Designing a minibinder against an actinomycete transcriptional regulator

The target is a transcriptional regulator from Actinomycetes, or possibly one domain of it. Its binding site is mostly helical, with nonpolar patches among charged side chains.

Target sequence: MSQRNTAITDQVTPPPSAGAPEIPDCPLREVLALIGDKWSAQVLVVLGDGPHRFTELERAIEGISRRMLTLSLRNLERNGLITRTVHPDAPPRVEYATTPLIDEIREPLEALAAWADQNRPAIAAARHAYDNRH

Starting binder, 64 residues: HLSPEERQDPKYLGNALTVVRMFKAQAYYKEQLRKGGGKESPELREWLQQKKRETKEAFKAIAQ

Modelled complex:
Amino acid sequence: MSQRNTAITDQVTPPPSAGAPEIPDCPLREVLALIGDKWSAQVLVVLGDGPHRFTELERAIEGISRRMLTLSLRNLERNGLITRTVHPDAPPRVEYATTPLIDEIREPLEALAAWADQNRPAIAAARHAYDNRH
Amino acid sequence: HLSPEERQDPKYLGNALTVVRMFKAQAYYKEQLRKGGGKESPELREWLQQKKRETKEAFKAIAQ
């Protein structure tokens, strides 16, 4: 009788009475999309070796325009994945460096990738068996 | 049955995996460098350069 409605009973807890907002929605998709963005990914890999200046990044990343590098660096900084530091030299020296946030996501993401790689044959076998029955 | 958008392999997932794999290689390099008292052996240097080449090729392959 209620089997169809039980899957949709989330309205039992109306939002107005929930109190203060929780931690914002999980940023996993957004963070992965930024880390894996075409240009941002290459910026991150270069910075994985250590701090770099803008012109060094421009030289290291084949085909990147100054505009795309600027946008990538802004997005990475805005999301806490890199820092921009102005050293008070004459002239001032600007460097970009990764933050610990990249290091912190590495282990869980590698674990997920390792699980997927380890289970590739089992998943393929399951798909094959299913496809042969249907 | 997946929609056309859902059936497309998002390039950012492959790229993100490529980034974290290169970071693992860079972390291993830094640890081996530390164990060797800060001296980079030619073998360690070539190993890192090979990982960098593999990373560049992975980005190119995903982009196609």
């Amino acid at each position: 009788m209620s089997q169809r409605n039980t899957a949709i009973t989330d309205q039992v807890t109306p939002p107005p009475s929930a109190g203060a907002p929780e931690i914002p929605d999980c940023p996993l998709r957004e963070v992965l999309a930024l880390i894996g963005d075409k240009w941002s990914a290459q910026v991150l890999v270069v910075l994985g070796d250590g701090p770099h200046r803008f012109t060094e990044l421009e030289r290291a990343i084949e085909g990147i325009s100054r505009r795309m590098l600027t946008l990538s660096l802004r997005n990475l900084e805005r999301n806490g994945l890199i820092t921009r530091t102005v050293h008070p030299d004459a002239p001032p020296r600007v460097e970009y460096a990764t933050t610990p946030l990249i290091d912190e996501i590495r282990e869980p993401l590698e674990a997920l990738a390792a699980w997927a790689d380890q289970n590739r044959p089992a998943i393929a076998a399951a798909r094959h068996a299913y496809d042969n029955r249907h | 049955h997946l929609s056309p958008e859902e059936r497309q392999d998002p390039k950012y997932l492959g790229n993100a995996l490529t980034v974290v794999r290169m970071f693992k290689a860079q972390a291993y390099y830094k640890e081996q460098l530390r164990k060797g008292g800060g001296k980079e052996s030619p073998e360690l240097r070539e190993w890192l350069q090979q990982k960098k080449r593999e990373t560049k090729e992975a980005f190119k392959a995903i982009a196609q």

The binder's first helix lays A16, V19, V20, M22 and F23 against a surface that includes target I35, A41, L44, V45, I102 and L109. Its second helix contributes K52, T55 and F59. All structures here come from computation, and the effects on binding are predicted from them, not measured. Every mutation is in the binder, and each step starts from the best design so far.

Step 1, L17->I/K30->Y/K52->L, is predicted to be severely damaging. Binder position 17 loses touch with target A113, and the hydrogen bond from position 30 moves from the backbone of target G48 to that of D49. Leucine at 52 cannot keep the salt bridge to D49, a plausible cost, though the mutations are not tested separately. The starting design stays.

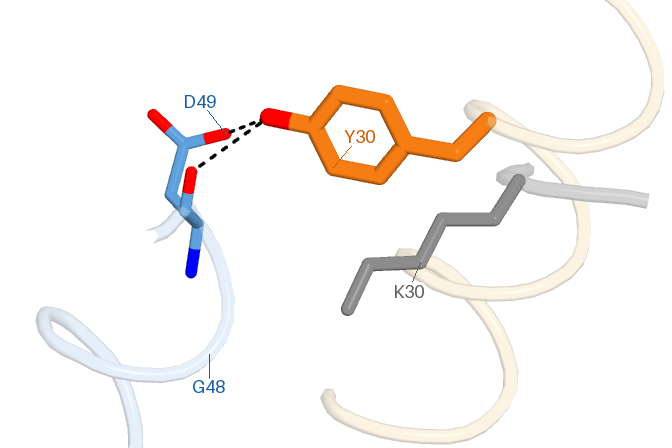
K30->Y beside target G48 and D49, with the old side chain gray, the new one orange and target residues blue. Here and below, any dashes link polar atoms that lie close in one sampled model; the text counts only contacts that most of the models share.

In step 2, V19->I/K30->S/F59->K is also expected to do heavy damage, and the binder can no longer be placed reliably. Binder V19 had rested against target I35, A41 and L44, K30 had bonded to the G48 backbone, and F59 had covered A41, Q42 and V45. A charged lysine probably suits that last, largely nonpolar patch poorly.

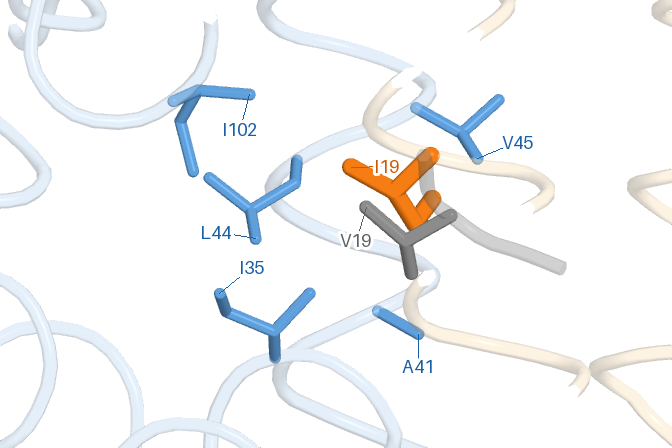
V19->I among target I35, A41, L44, V45 and I102.

The prediction for step 3, F23->Y/F59->T, is strongly damaging, again with no dependable model of the complex. Tyrosine adds a hydroxyl where binder F23 met target L44, G48, T98 and I102, while threonine removes the ring that lay over target V45. Either could unsettle the interface.

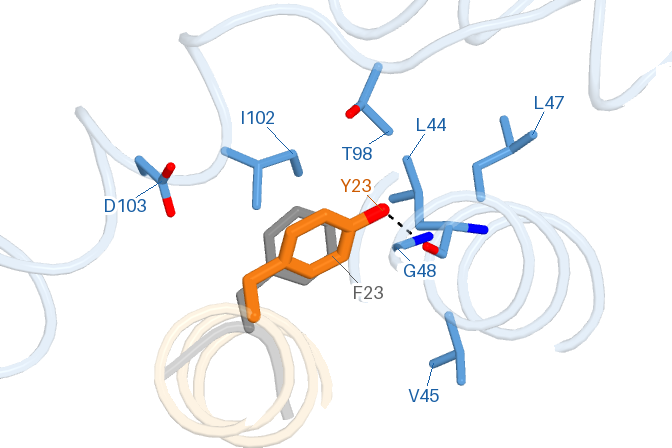
F23->Y near target L44, G48, T98 and I102.

Step 4 makes N15->L/M22->R, which is computed to be very damaging. Leucine at 15 still touches target G36, but its side chain cannot hydrogen-bond to the backbone there. Arginine at 22 stays on target V45 and gains a salt bridge to D49, while binder Q26 loses its bond to the V45 backbone. The new charge pair apparently cannot repay these losses.

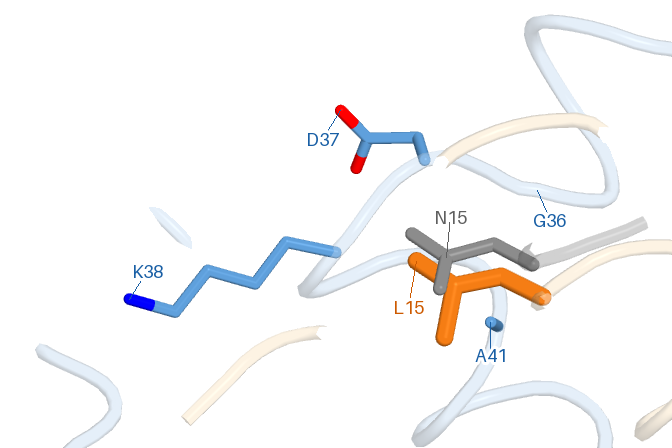
N15->L beside target G36, D37, K38 and A41.

For step 5, A16->G/M22->L/Q26->N/L48->F, the modelled effect is severely damaging, and no clear binding arrangement emerges. Glycine removes the methyl group that touched target I35 and tends to weaken helices. Asparagine may be too short for the bonds that binder Q26 made to target V45 and D49.

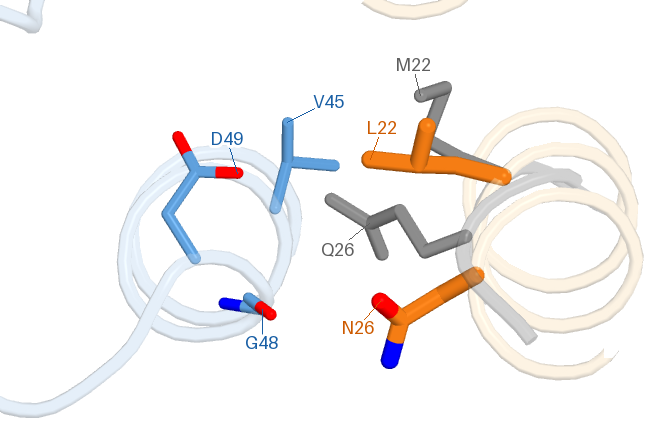
Q26->N and M22->L near target V45, G48 and D49.

Step 6, D9->E/K30->R, is predicted to be advantageous. Binder D9 had no lasting partner, whereas glutamate, one methylene longer, lies against target R29 and forms a salt bridge. Arginine at 30 keeps the bond to the target G48 backbone, so the added reach at 9 is the likelier explanation. The gain comes despite reduced packing by binder V19 and loss of the bridge from binder R21 to target D117. Both mutations carry forward.

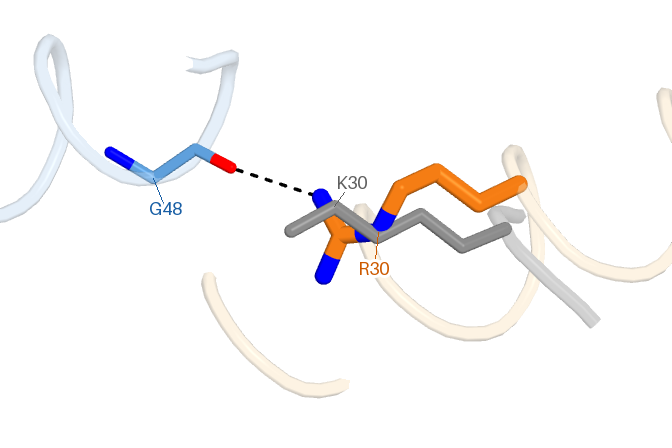
K30->R beside target G48.

In step 7, E6->K/L17->V/M22->L is expected to be highly damaging. In the best design so far, binder E6 and E9 both pair with target R29, and in this variant neither does, plausibly because lysine brings a positive charge near the arginine. Valine at 17 gives up a faint contact with target L109, while leucine at 22 remains on target V45.

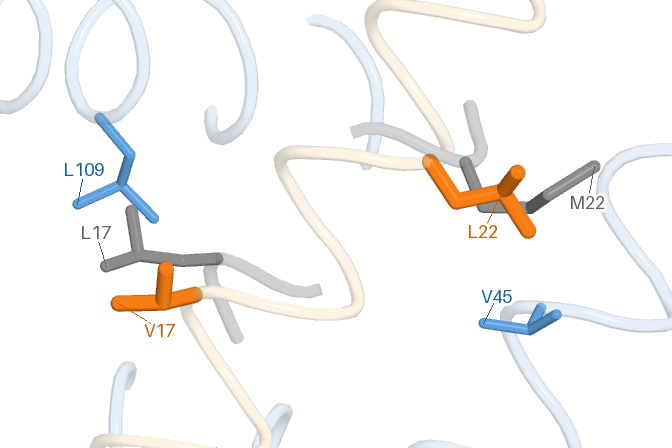
M22->L and L17->V with target V45 and L109.

Step 8 introduces Y12->N/F23->M/L48->Y, and the prediction is advantageous. The smaller residue at 12 keeps target A33 and G36 but releases L32 and D37. Flexible methionine at 23 holds target L44 and I102, trading G48 for R106. On the second helix, position 48 had no regular contact, and tyrosine now leans on target D49 and hydrogen-bonds to it. That bond may explain the gain, but it is not isolated. All three mutations are kept.

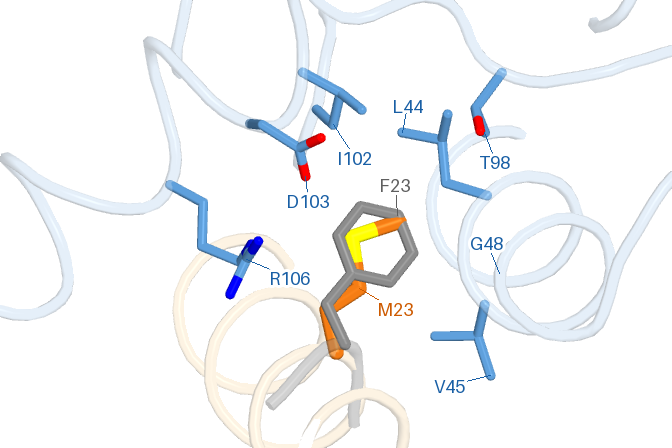
F23->M among target L44, G48, I102 and R106.

Severe damage is predicted for step 9, L17->F/M23->G/K56->Q/F59->Y. Phenylalanine at 17 gains packing against target L109 and A113, glutamine at 56 grazes Q42, and tyrosine at 59 bonds to the A41 backbone. However, glycine at 23 abandons target L44, I102 and R106, and binder positions 55 and 59 both leave target V45. The lost nonpolar cover probably outweighs the additions.

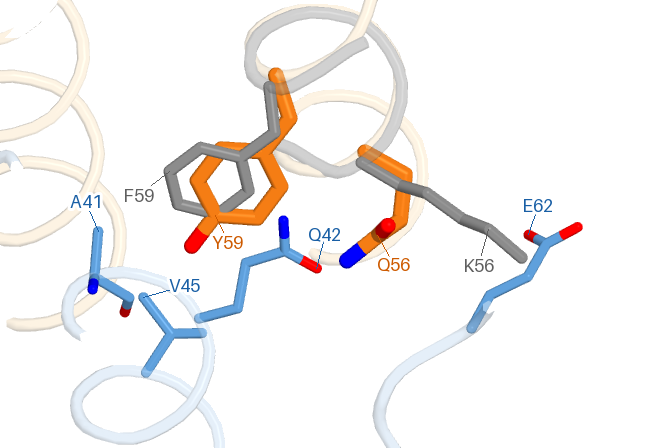
F59->Y and K56->Q near target A41, Q42, V45 and E62.

Step 10, P10->E/L13->I/A27->K/R30->K, is modelled as advantageous and becomes the best design so far. The contacts do not explain why. Binder position 10 remains without a partner, isoleucine at 13 touches target L32 less than leucine did, and lysine at 27 sits near the like charge of target R106. Position 30, lysine once more, keeps its bond to the target G48 backbone.

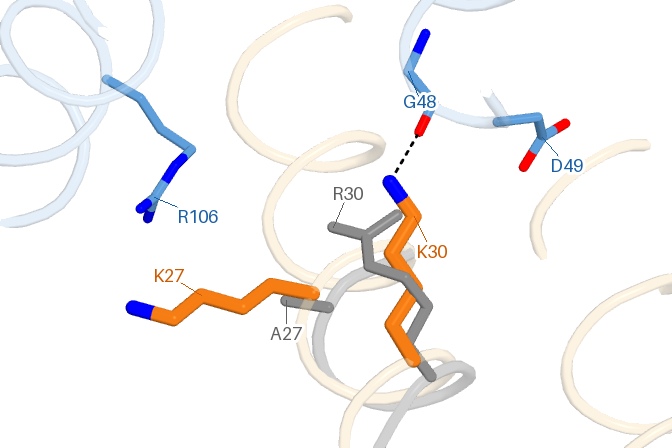
R30->K and A27->K with target G48, D49 and R106.

In step 11, H1->N/N15->Y/V20->I/T55->H is predicted to be very damaging. Tyrosine at 15 reaches target K38 but forfeits the G36 backbone bond, as leucine did in step 4. Histidine at 55 stays on target V45 while binder F59 slips off it, which suggests crowding. Isoleucine at 20 keeps valine's partners, and position 1 stays out of the interface.

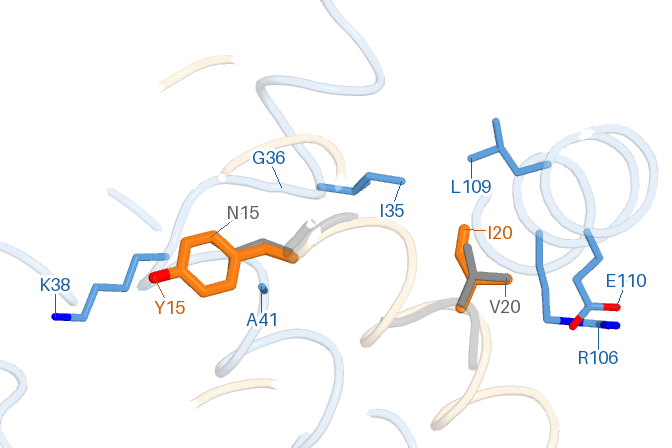
V20->I and N15->Y with target G36, K38, R106, L109 and E110.

Step 12, M23->W/R34->K/E54->D/A63->D, is expected to be tolerated, with no clear change. Tryptophan at 23 bonds to the target L44 backbone and extends its packing to I105 and R106, and aspartate at 63 pairs with target K38. Binder positions 34 and 54 have no regular partners. The extra contacts bring no evident net benefit, and the set is not kept.

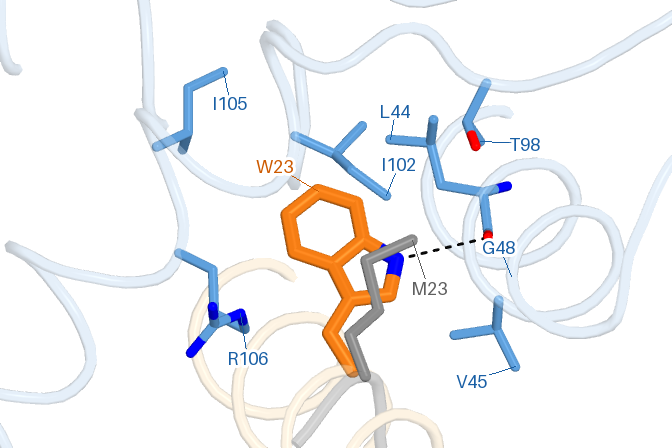
M23->W among target L44, I102, I105 and R106.

The computed effect of step 13, N12->D/A16->K/K52->V, is severely damaging, and the binder's placement becomes uncertain. Binder N12 and A16 had sat against target A33, I35 and G36, where there may be little room for a charge or a long side chain. Valine at 52 also removes the charge that paired with target D49.

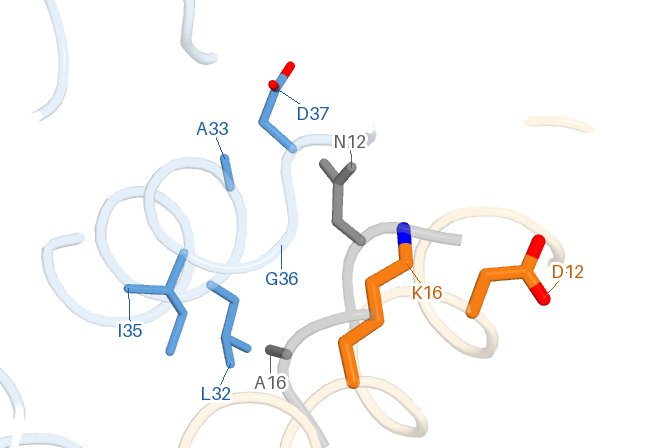
A16->K and N12->D, laid onto the earlier design's pose, near target A33, I35 and G36.

Step 14 brings E5->Q/K27->N, predicted to be neutral. Binder position 5 has no lasting contact either way. Asparagine at 27 removes the like charge beside target R106 and only brushes it and D103, suggesting that the repulsion costs little. The step 10 design stays.

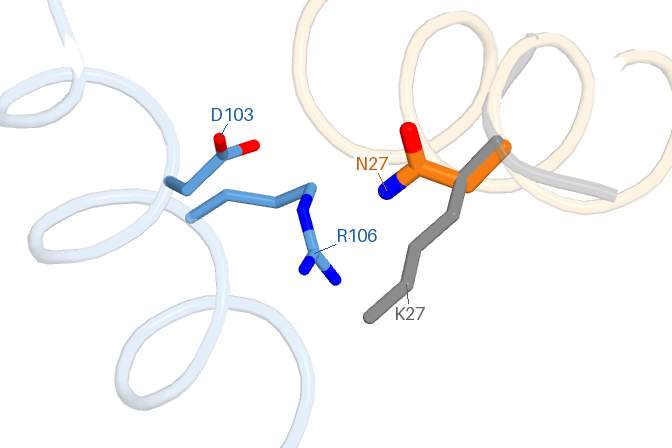
K27->N beside target D103 and R106.

With E5->Q/V19->E/F59->Y/K60->E, step 15 is modelled as strongly damaging. Glutamate at 19 puts an acid against nonpolar target A41, L44 and V45, where shedding water should be costly. At 60, a salt bridge with target E62 becomes a meeting of negative charges, although binder K56 picks up that bridge. Tyrosine at 59 keeps the old partners, but binder T55 leaves target V45.

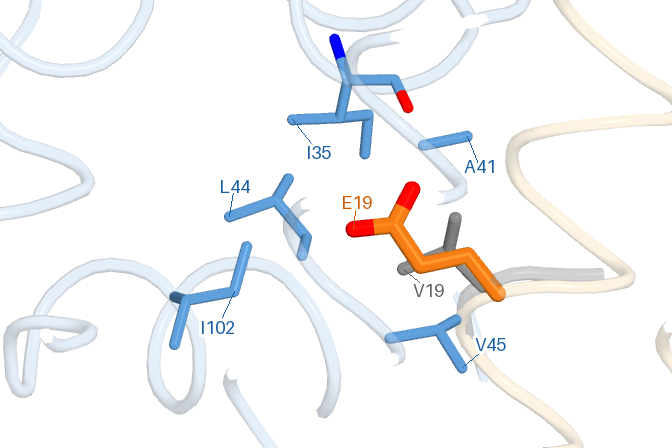
V19->E among target I35, A41, L44, V45 and I102.

Step 16, E5->G/I13->L/V20->L, is predicted to be damaging, though less so. Leucine at 13 regains its packing on target L32. Leucine at 20 keeps target R106 and L109, but both it and binder K24 lose target E110, so the longer side chain may fit less well. Glycine at 5 has no target partner but could loosen the helix.

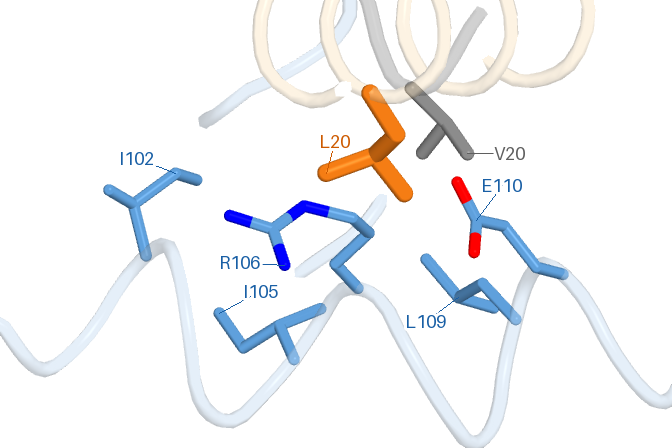
V20->L near target R106, L109 and E110.

Heavy damage is expected from step 17, K11->D/M22->L/F59->W. The contacts say little, since each position keeps its partners: target G36 faintly for 11, V45 for 22, and A41, Q42 and V45 for 59. Binder T55 does lose target V45, as it did both times position 59 was tyrosine, so a larger ring may displace it.

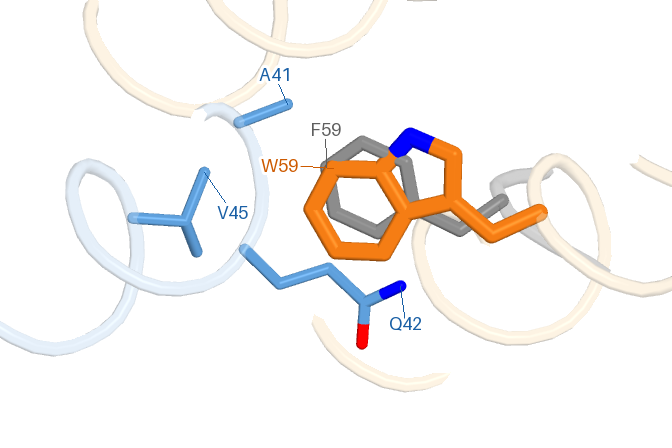
F59->W beside target A41, Q42 and V45.

In step 18, M23->F/T55->H is computed to be damaging. Phenylalanine at 23 keeps target L44 and I102, histidine at 55 keeps target V45, and binder V19 regains target I35. No lost contact accounts for the decline.

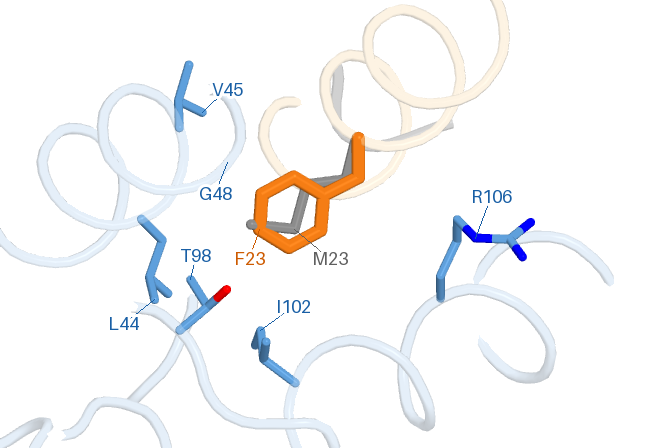
M23->F among target L44, G48, T98 and I102.

Step 19, M23->F/Q26->H, is predicted to be tolerated without benefit, and is not adopted. Phenylalanine now spreads beyond target L44 and I102 to G48, T98 and R106, while histidine at 26 bonds to the backbone of target G48 instead of V45. Since M23->F appears in both steps, T55->H is the likelier liability in step 18, unless histidine at 26 compensates here.

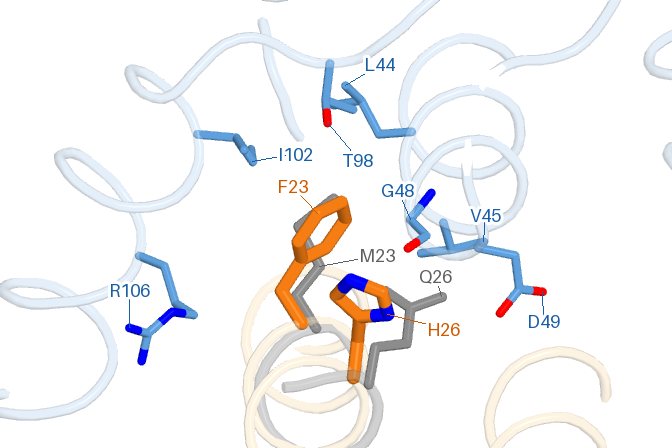
M23->F and Q26->H near target L44, V45, G48 and I102.

The best design overall comes from step 10 and is predicted to be far better than the start, with a confidently modelled interface. It carries D9->E/P10->E/Y12->N/L13->I/F23->M/A27->K/L48->Y.

Final sequence: HLSPEERQEEKNIGNALTVVRMMKAQKYYKEQLRKGGGKESPELREWYQQKKRETKEAFKAIAQ

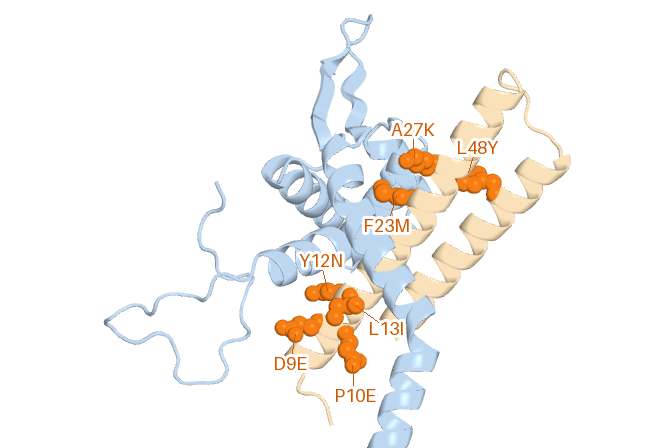
The final complex, with the target pale blue, the binder pale orange and side chains that differ from the start as orange spheres.

Because the mutations come in groups, the preferences of single positions are inferences. The predictions favor a closely fitted nonpolar core: small binder A16 against target I35, V19 against A41 and V45, and V20 against R106, L109 and E110. Binder M22, T55 and F59 gather around target V45. Binder position 23 needs a substantial hydrophobic side chain over target L44 and I102, with methionine, phenylalanine and tryptophan each accommodated in some setting.

Around this core, the predictions favor hydrogen bonds from binder N15, Q26 and K30 to the target backbone at G36, V45 and G48. They also favor matching partners for the target's charges: binder E6 and E9 for R29, Y48 and K52 for D49, and K60 for E62. They disfavor designs that put charge at binder 16, 19 or 59, glycine at 16 or 23, leucine at 22, or extra bulk at 55 or 59, as well as those that give up the backbone bond at 15 or the salt bridges to target R29 and D49.